# Antibody mutations at the surface of an mRNA interferase

A tryptophan, the only one in the target sequence, sits on a strand within the site studied here. The target is an mRNA interferase from Bacillota, and the binder is an antibody Fv. All structures and effects on binding are computed rather than measured, so they may be mistaken.

Target sequence: MMIKRGDVYYADLAGVKGSEQGGIRPVVVVQNDKGNRYSKTIIVAPISKKMSKPPIPTHVIFSNSALSYVSMILCEQLRTIDKSRLGQWICTLDKKTMEKIDHAIMVSLSL

Starting antibody: VH: QITLKESGPTLVKPTQTLTLTCTVSGFDLAGAMIHWIRQPPGKALEWLGVIPSEEWVHYNAAFMSRLTITKDNSKNQVVLTMNNMDPVDTATYYCARPKTKSLPPLYWGQGTLVTVSS VL: DIQMTQSPSSLSASVGDRVTITCKASQDIYSFFAWYQQKPGKAPKLLIYDATSRQTGVPDRFSGSGYGTDFTFTISSLQPEDIATYFCQQYTHVLSTFGQGTKLEIK

The two are predicted to dock like this:
């Protein structure tokens, strides 16, 4: 199965510090598909449950029937991980959500 | 040696809440996903849910209104709670662990038969 | 939901026969597919994973094939101890599903 931009997987993000998102958690693939095909690593954004605190501009709120919670993509916490950290596929995000992610990444990186 | 064992009541009355505990040993529960699967007598396996971590869980839509699965890594326990039991919920309940993170369940508990009747 | 449809629902065969069971998925599941054997009163036993890979300790007479939506399980020479119910499972998605099972008897 080929990894594609917009795919959501469980990933083991062990070895984190402080406010970094760690442990087994959902991540969305944000790397371009040429990189996804040919590289041993991928760039992901971690996903957390939506909290009561207001989101910041680098957060993208979404829901999907394959996740039990209204969820938030943390585009300020981009990670490069080895493909071997990926576990079970969960879903693929729609185009509208990916457009919001594109914007949130530009904000995070001042582009 | 990897083991999983289901424990809890074997007889439950209609409308009551079932609580089953899956106690594990021989592996780090924090790094493992645990599935719950049931099988009514003489019928097919029904997947109930999977719990990857203490924060994230997935349920079969048919059961999610009355099903809760929790994971306590420090106790090596995964707990299933199912509200409003009905005679049709009579089944053997299994907990299971995959071989590796994206593979199917390999290690199964022995199962516990739960009978729901007056 | 990804539905898994097994055929046949029951099967009777003689020792030494070649036995074939099929499973069809309602959508493409690639090779994320498994076969289990279950004997009465016991938990299911994983036989085949990733459609074609035999689990450790499983005899060579058991094999699996297929990709996409159509999967086949074969026992090349049926033995008396193979009396069981056989189940398929998809695990392409975190929301997993099982087939309804095939009861195999020896005649």
């Amino acid at each position: 199965m080929m990894i594609k931009r917009g795919d959501v997987y469980y990933a083991d993000l062990a070895g984190v510090k402080g406010s970094e998102q760690g442990g087994i958690r959902p991540v969305v693939v944000v790397q371009n598909d040429k990189g996804n095909r040919y590289s041993k690593t991928i760039i992901v954004a971690p996903i957390s449950k939506k909290m009561s605190k207001p989101p910041i501009p680098t957060h993208v709120i979404f829901s999907n029937s394959a996740l039990s919670y209204v969820s938030m993509i943390l585009c300020e916490q981009l990670r490069t991980i080895d493909k071997s950290r990926l576990g079970q596929w969960i879903c693929t995000l729609d185009k509208k959500t990916m457009e919001k992610i594109d914007h949130a990444i530009m904000v995070s990186l001042s582009l | 040696q990897i083991t999983l064992k289901e424990s809890g009541p074997t007889l439950v009355k209609p409308t009551q809440t079932l609580t089953l505990t899956c106690t594990v040993s021989g592996f780090d529960l924090a790094g493992a996903m645990i599935h719950w699967i049931r099988q009514p007598p003489g019928k097919a396996l029904e997947w109930l849910g999977v719990i990857p971590s203490e924060e994230w869980v997935h349920y079969n839509a048919a059961f999610m209104s009355r099903l809760t699965i929790t994971k306590d890594n420090s106790k090596n326990q995964v707990v299933l709670t199912m509200n409003n039991m009905d005679p049709v919920d009579t089944a053997t309940y299994y907990c299971a662990r995959p071989k590796t993170k994206s593979l199917p369940p390999l290690y199964w508990g022995q199962g516990t038969l739960v009978t729901v009747s007056s | 939901d990804i539905q898994m449809t097994q055929s046949p629902s029951s099967l009777s065969a003689s020792v030494g026969d070649r036995v074939t069971i099929t499973c069809k998925a309602s959508q493409d599941i690639y090779s994320f597919f498994a076969w289990y054997q279950q004997k009465p009163g016991k938990a299911p036993k994983l036989l085949i994973y990733d459609a074609t890979s035999r689990q450790t300790g499983v005899p060579d007479r058991f094999s699996g094939s297929g990709y996409g939506t159509d999967f086949t399980f074969t026992i090349s020479s049926l033995q008396p101890e193979d009396i069981a119910t056989y189940f398929c499972q998809q695990y392409t998605h975190v929301l997993s599903t099982f087939g309804q099972g095939t009861k195999l008897e020896i005649k």

Numbering is sequential along each chain and follows no antibody scheme. Antibody residues are marked heavy or light, and all others belong to the target.

In the starting model, heavy CDR-H2 covers target Tyr10 and the loop from Ala66 to Tyr69. Light CDR-L3 meets the strand carrying Gln88, Trp89 and Ile90, heavy CDR-H3 reaches Gly87, and light CDR-L1 touches Met1. Each candidate is compared with the parent sequence, the best design up to that point.

## Light T92Y

What happens when light Thr92 in CDR-L3 becomes tyrosine?

T92Y is a far better predicted binder and becomes the parent sequence. The threonine only grazes target Gln88 and Trp89, whereas the tyrosine rests against Met1 and Trp89 and forms a main-chain hydrogen bond with Trp89. Its broad ring probably fills space that threonine cannot reach, although several heavy-chain contacts also shift.

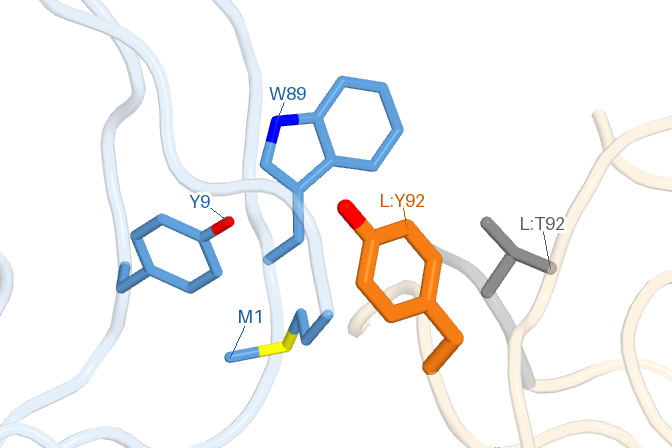
Light T92Y is shown with the old side chain in gray, the new one in orange, and target Met1, Tyr9 and Trp89 in blue. These views use one predicted model apiece and draw its polar contacts as dashes; the text goes by what most predictions agree on, which may be fewer bonds.

## Light Y92N

How does asparagine fare at the same position?

With Y92N the modelled interface deteriorates sharply, so the tyrosine stays. Asparagine keeps the backbone bond to target Trp89 but gives up the packing against Met1 and Trp89, and light Tyr30 loses Met1 too. This suggests that the hydrogen bond alone is not enough.

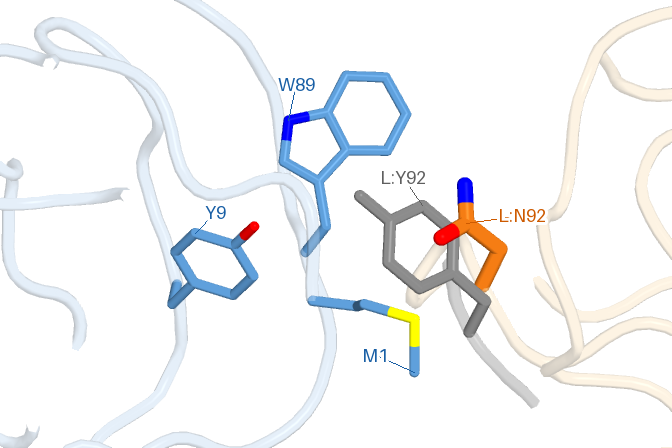
Light Y92N is shown with target Met1, Tyr9 and Trp89.

## Light H93A

What follows from changing the neighboring light His93 to alanine?

H93A is disfavored by the calculation and is set aside. The histidine lies against target Trp89 and Ile90 and hydrogen bonds to the Ile90 backbone. Alanine retains the Trp89 contact and a backbone bond to Gln88, but its methyl group makes neither interaction with Ile90, which is the likely cost.

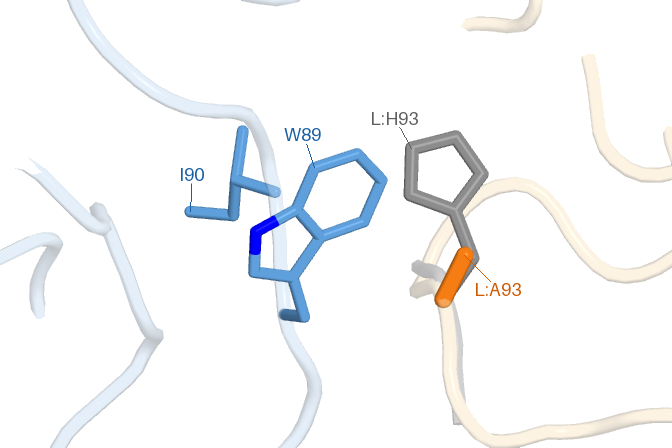
Light H93A appears beside target Trp89 and Ile90.

## Heavy V57F

How does CDR-H2 respond to phenylalanine in place of heavy Val57?

V57F leaves predicted binding about the same, and the parent sequence stands. Valine bonds through its backbone to target Ser68 and Tyr69 and leans on Tyr69. Phenylalanine keeps the Ser68 bond and packs there instead, while heavy Glu55 picks up a backbone bond to Tyr69. The contacts seem to be redistributed without net gain.

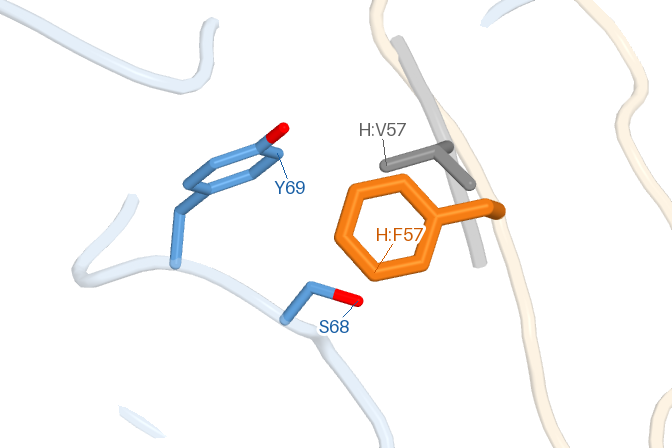
Heavy V57F is shown with target Ser68 and Tyr69.

## Light Y91N

What is the effect of exchanging light Tyr91 in CDR-L3 for asparagine?

The calculation has no clear preference, so Y91N is not kept. The tyrosine's backbone hydrogen bond to target Gln88 gives way to a glancing contact. Unlike its neighbor light Tyr92, this tyrosine does no packing against the target, which may explain why its ring is dispensable.

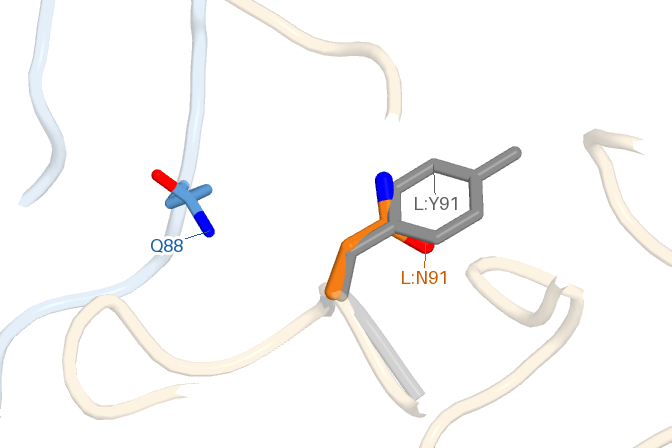
Light Y91N appears beside target Gln88.

## Light F32V

What does valine do in place of light Phe32 in CDR-L1?

F32V is about level with the parent sequence as a predicted binder and is not adopted. The phenyl ring rests on target Met1, which the shorter valine hardly reaches. Either that contact contributes little, or new heavy-chain contacts with target Ile47 and Asp12 offset its loss.

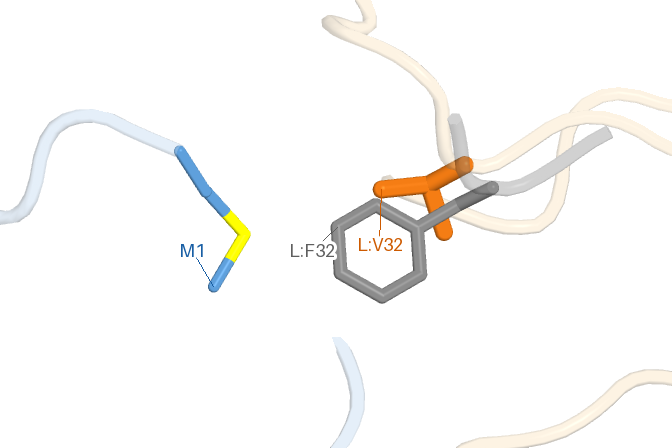
Light F32V is drawn with target Met1.

## Light Y92S

How does serine compare with light Tyr92?

Y92S is a far poorer predicted binder, and tyrosine is retained. Serine only brushes target Gln88 and Trp89, losing both the packing against Met1 and Trp89 and the main-chain bond. Threonine, asparagine and serine all fall well short here, pointing to a need for a large packing surface.

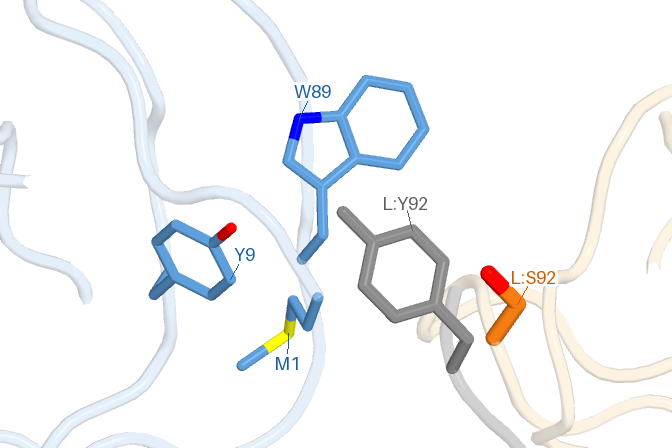
Light Y92S is shown with target Met1, Tyr9 and Trp89.

## Light Y30M

What happens when methionine replaces light Tyr30 in CDR-L1?

The calculation strongly disfavors Y30M, so the parent sequence is unchanged. Tyrosine covers both target Met1 and Met2, while the replacement reaches only Met1. A flat ring may support the two terminal residues better than a flexible chain does. Heavy-chain hydrogen bonds to target Tyr10 and Tyr69 also vanish, but light Y91N loses those without evident penalty.

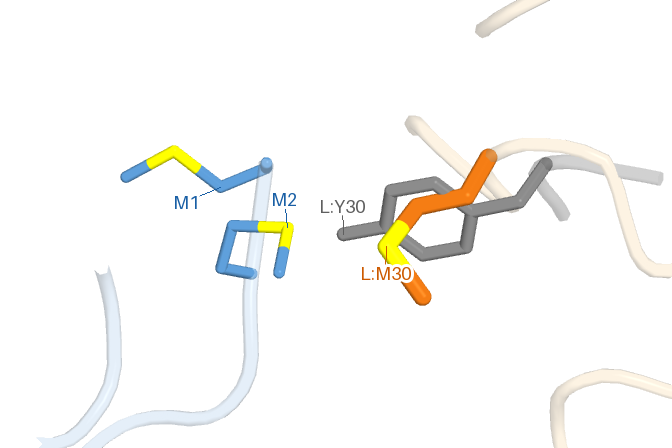
Light Y30M appears with target Met1 and Met2.

## Heavy V57Y

What does tyrosine do in place of heavy Val57 in CDR-H2?

With V57Y the modelled interface neither improves nor deteriorates appreciably, and valine stays. Like phenylalanine, tyrosine keeps the backbone bond to target Ser68 and trades the Tyr69 contacts for packing against Ser68. Neither aromatic ring appears to offer an advantage beside this loop.

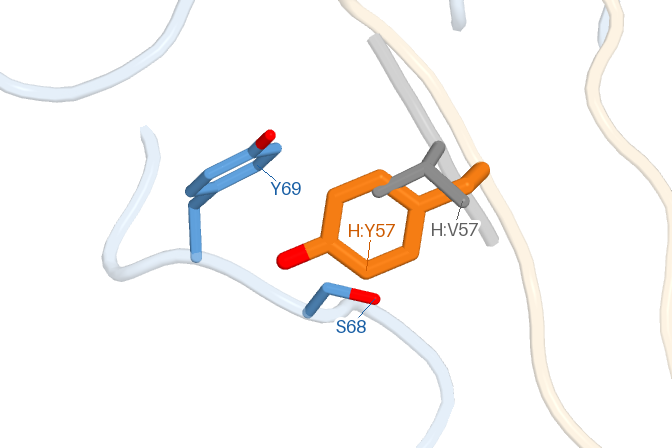
Heavy V57Y is drawn with target Ser68 and Tyr69.

## Light F32R

How does a candidate with arginine in place of light Phe32 fare?

F32R is favored by the calculation and joins light T92Y in the parent sequence. Arginine preserves the contact with target Met1 and adds a hydrogen bond to the backbone of Gly87. Its long stem can pack while its guanidinium tip donates to a carbonyl oxygen. That combination, available to neither phenylalanine nor valine, plausibly explains the gain.

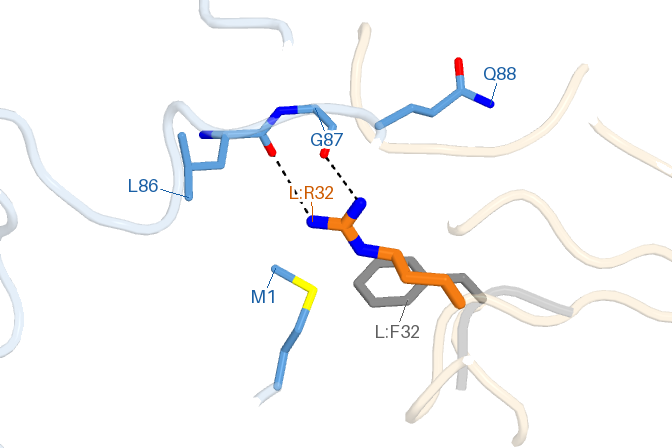
Light F32R is shown with target Met1, Leu86, Gly87 and Gln88.

## Heavy E55I

What follows when heavy Glu55 in CDR-H2 becomes isoleucine?

Predicted binding is essentially unchanged by E55I, which is not carried forward. Both residues bond to target Tyr69 through their backbone, an interaction that needs no particular side chain. Isoleucine adds packing against Tyr69, while heavy Trp56 loses touch with target Lys49, so the changes may cancel.

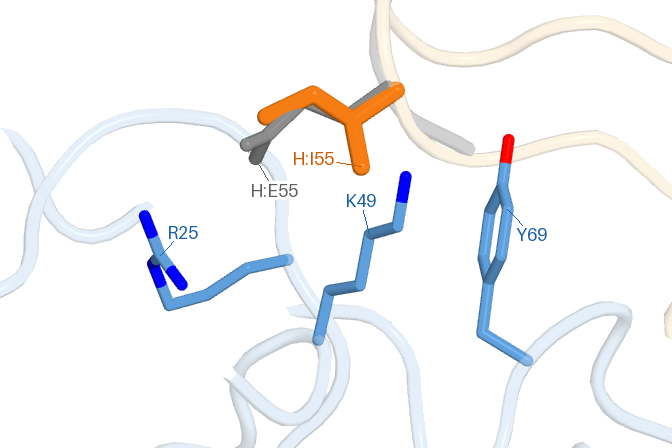
Heavy E55I appears with target Arg25, Lys49 and Tyr69.

## Heavy K101V

What is the effect of replacing heavy Lys101 in CDR-H3 with valine?

The modelled interface improves, and K101V enters the parent sequence. Lysine touches target Asp12 and Ile24 and forms a salt bridge with Asp12. Valine gives up the charge pair but still touches both residues, adding contact with Gly87 and a backbone hydrogen bond to Gln88.

A compact nonpolar side chain may fit here more snugly, and a salt bridge often barely repays the cost of removing water from its charges. CDR-L3 adjusts as well: light Val94 gains contact with Gln88, while light Tyr91 and light His93 lose their hydrogen bonds to the target.

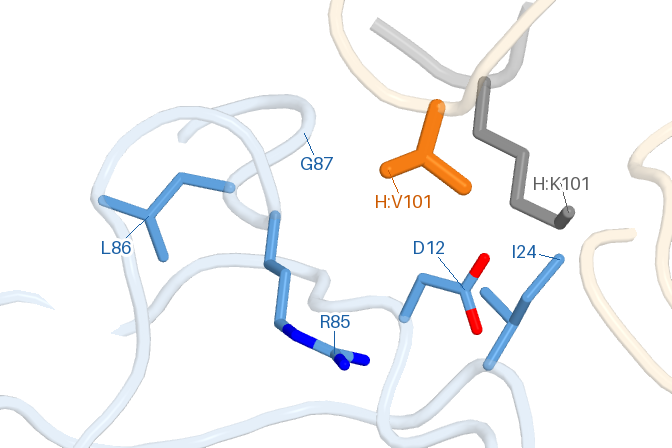
Heavy K101V is shown with target Asp12, Ile24, Arg85, Leu86 and Gly87.

## Heavy P52V

How does valine compare with heavy Pro52 in CDR-H2?

P52V is a comparable predicted binder, so proline remains. Proline sits against target Tyr10, and valine reaches both Tyr10 and Ile24. Nearby, however, heavy Glu55 and heavy Trp56 lose their contacts with target Tyr69, possibly balancing the addition.

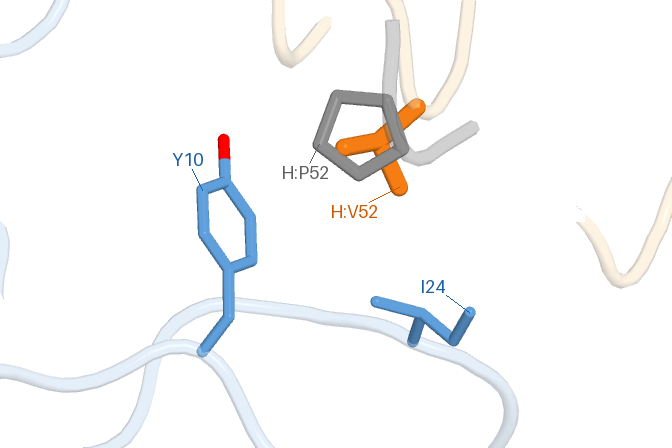
Heavy P52V is drawn with target Tyr10 and Ile24.

## Heavy A32Y

What happens when heavy Ala32 in CDR-H1 becomes tyrosine?

The calculation rates A32Y about equal to the parent sequence, which is retained. Alanine and tyrosine alike only skim target Ile24, and heavy Val101 loses its contact with that residue. The position seems too peripheral for the added ring to help.

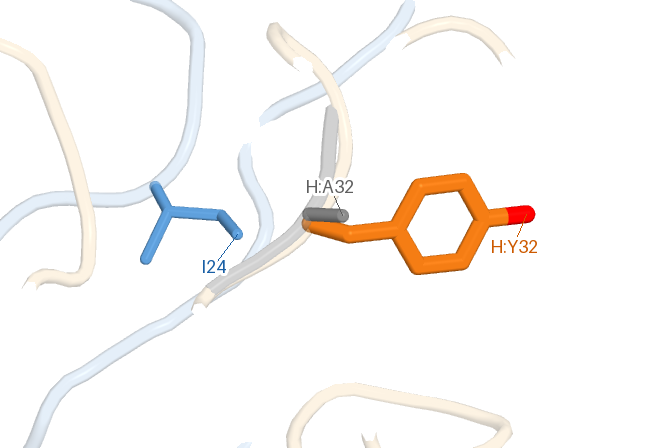
Heavy A32Y appears beside target Ile24.

## Heavy P52Y

What does tyrosine do in place of heavy Pro52?

The modelled interface holds steady with P52Y, and the mutation is left out. Tyrosine keeps the contact with target Tyr10, reaches Ile24 and hydrogen bonds to Gln88. Meanwhile heavy Val101 loses target Asp12 and Ile24, and heavy Trp56 loses Ile47. The ring appears to gain its contacts at the expense of other residues.

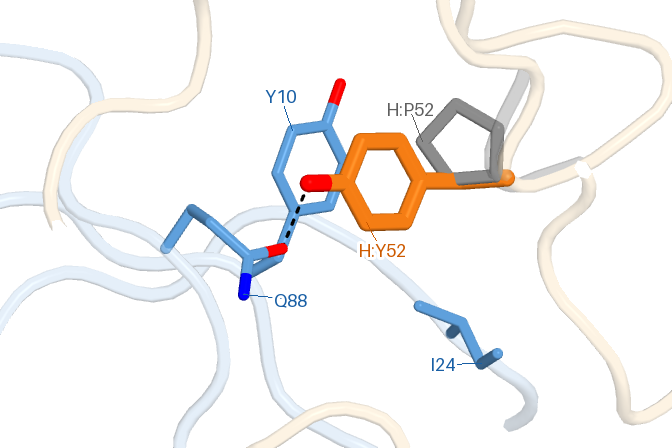
Heavy P52Y is shown with target Tyr10, Ile24 and Gln88.

## Heavy E55I with heavy Val101 present

How does isoleucine fare in place of heavy Glu55 now that the parent sequence carries heavy K101V?

Again E55I is neither favored nor disfavored by the calculation, and glutamate stays. This time isoleucine lies against target Lys49 and Tyr69 but lacks the backbone bond to Tyr69. The two comparisons suggest that the negative charge here matters little.

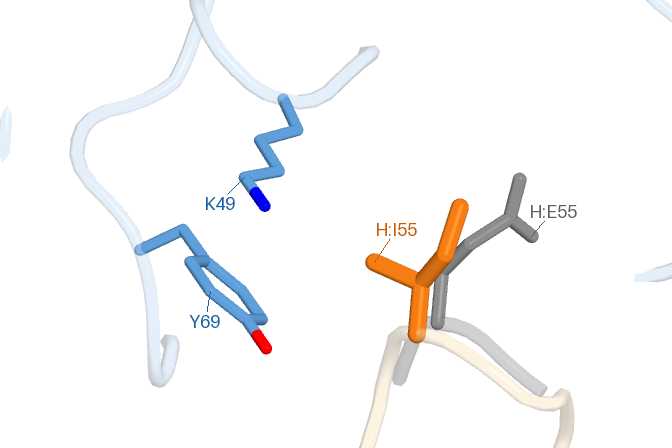
Heavy E55I is drawn with target Lys49 and Tyr69.

## Light T92Y + light F32R + heavy K101V

The best design of the series carries these three mutations. It is a far better predicted binder than the starting antibody, and its interface is modelled with confidence.

Final antibody: VH: QITLKESGPTLVKPTQTLTLTCTVSGFDLAGAMIHWIRQPPGKALEWLGVIPSEEWVHYNAAFMSRLTITKDNSKNQVVLTMNNMDPVDTATYYCARPKTVSLPPLYWGQGTLVTVSS VL: DIQMTQSPSSLSASVGDRVTITCKASQDIYSRFAWYQQKPGKAPKLLIYDATSRQTGVPDRFSGSGYGTDFTFTISSLQPEDIATYFCQQYYHVLSTFGQGTKLEIK

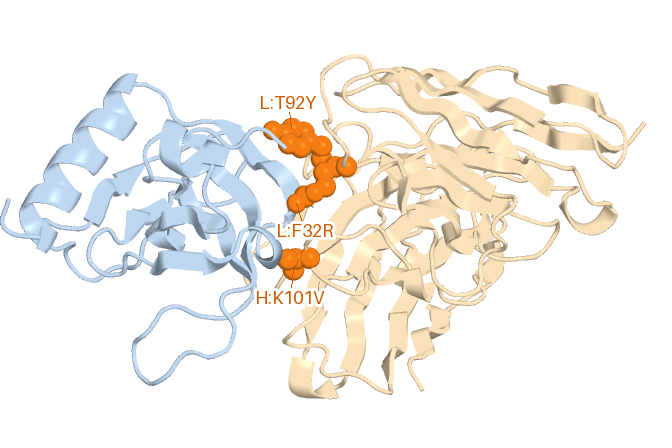
The whole final complex is shown with the target in pale blue, the antibody in pale orange, and side chains that differ from the start as orange spheres.

## What this target wants from a binder

The predictions favor broad aromatic surfaces against the target's N-terminus and Trp89. Light Tyr92 spans Met1 and Trp89, and light Tyr30 covers Met1 and Met2. Beside them, light His93 is preferred to alanine, and light Val94 lies along the Gln88 to Ile90 strand.

Around target Gly87, the calculation favors residues that combine packing with hydrogen bonds involving a backbone. Light Arg32 touches Met1 and, in the final model, bonds to the main chain of both Leu86 and Gly87. Compact heavy Val101 is preferred to lysine despite the nearby Asp12.

Heavy Trp56 spreads across a patch including target Tyr10, Pro26, Ile47 and Tyr69, while heavy His58 hydrogen bonds to Tyr10 and the Ala66 backbone. Neither is mutated, so their importance is inferred from contacts alone. The substitutions tried at heavy positions 32, 52, 55 and 57 and light position 91 make little predicted difference, even when they add contacts.

The predictions argue against small polar residues at light 92, methionine at light 30 and, less strongly, alanine at light 93.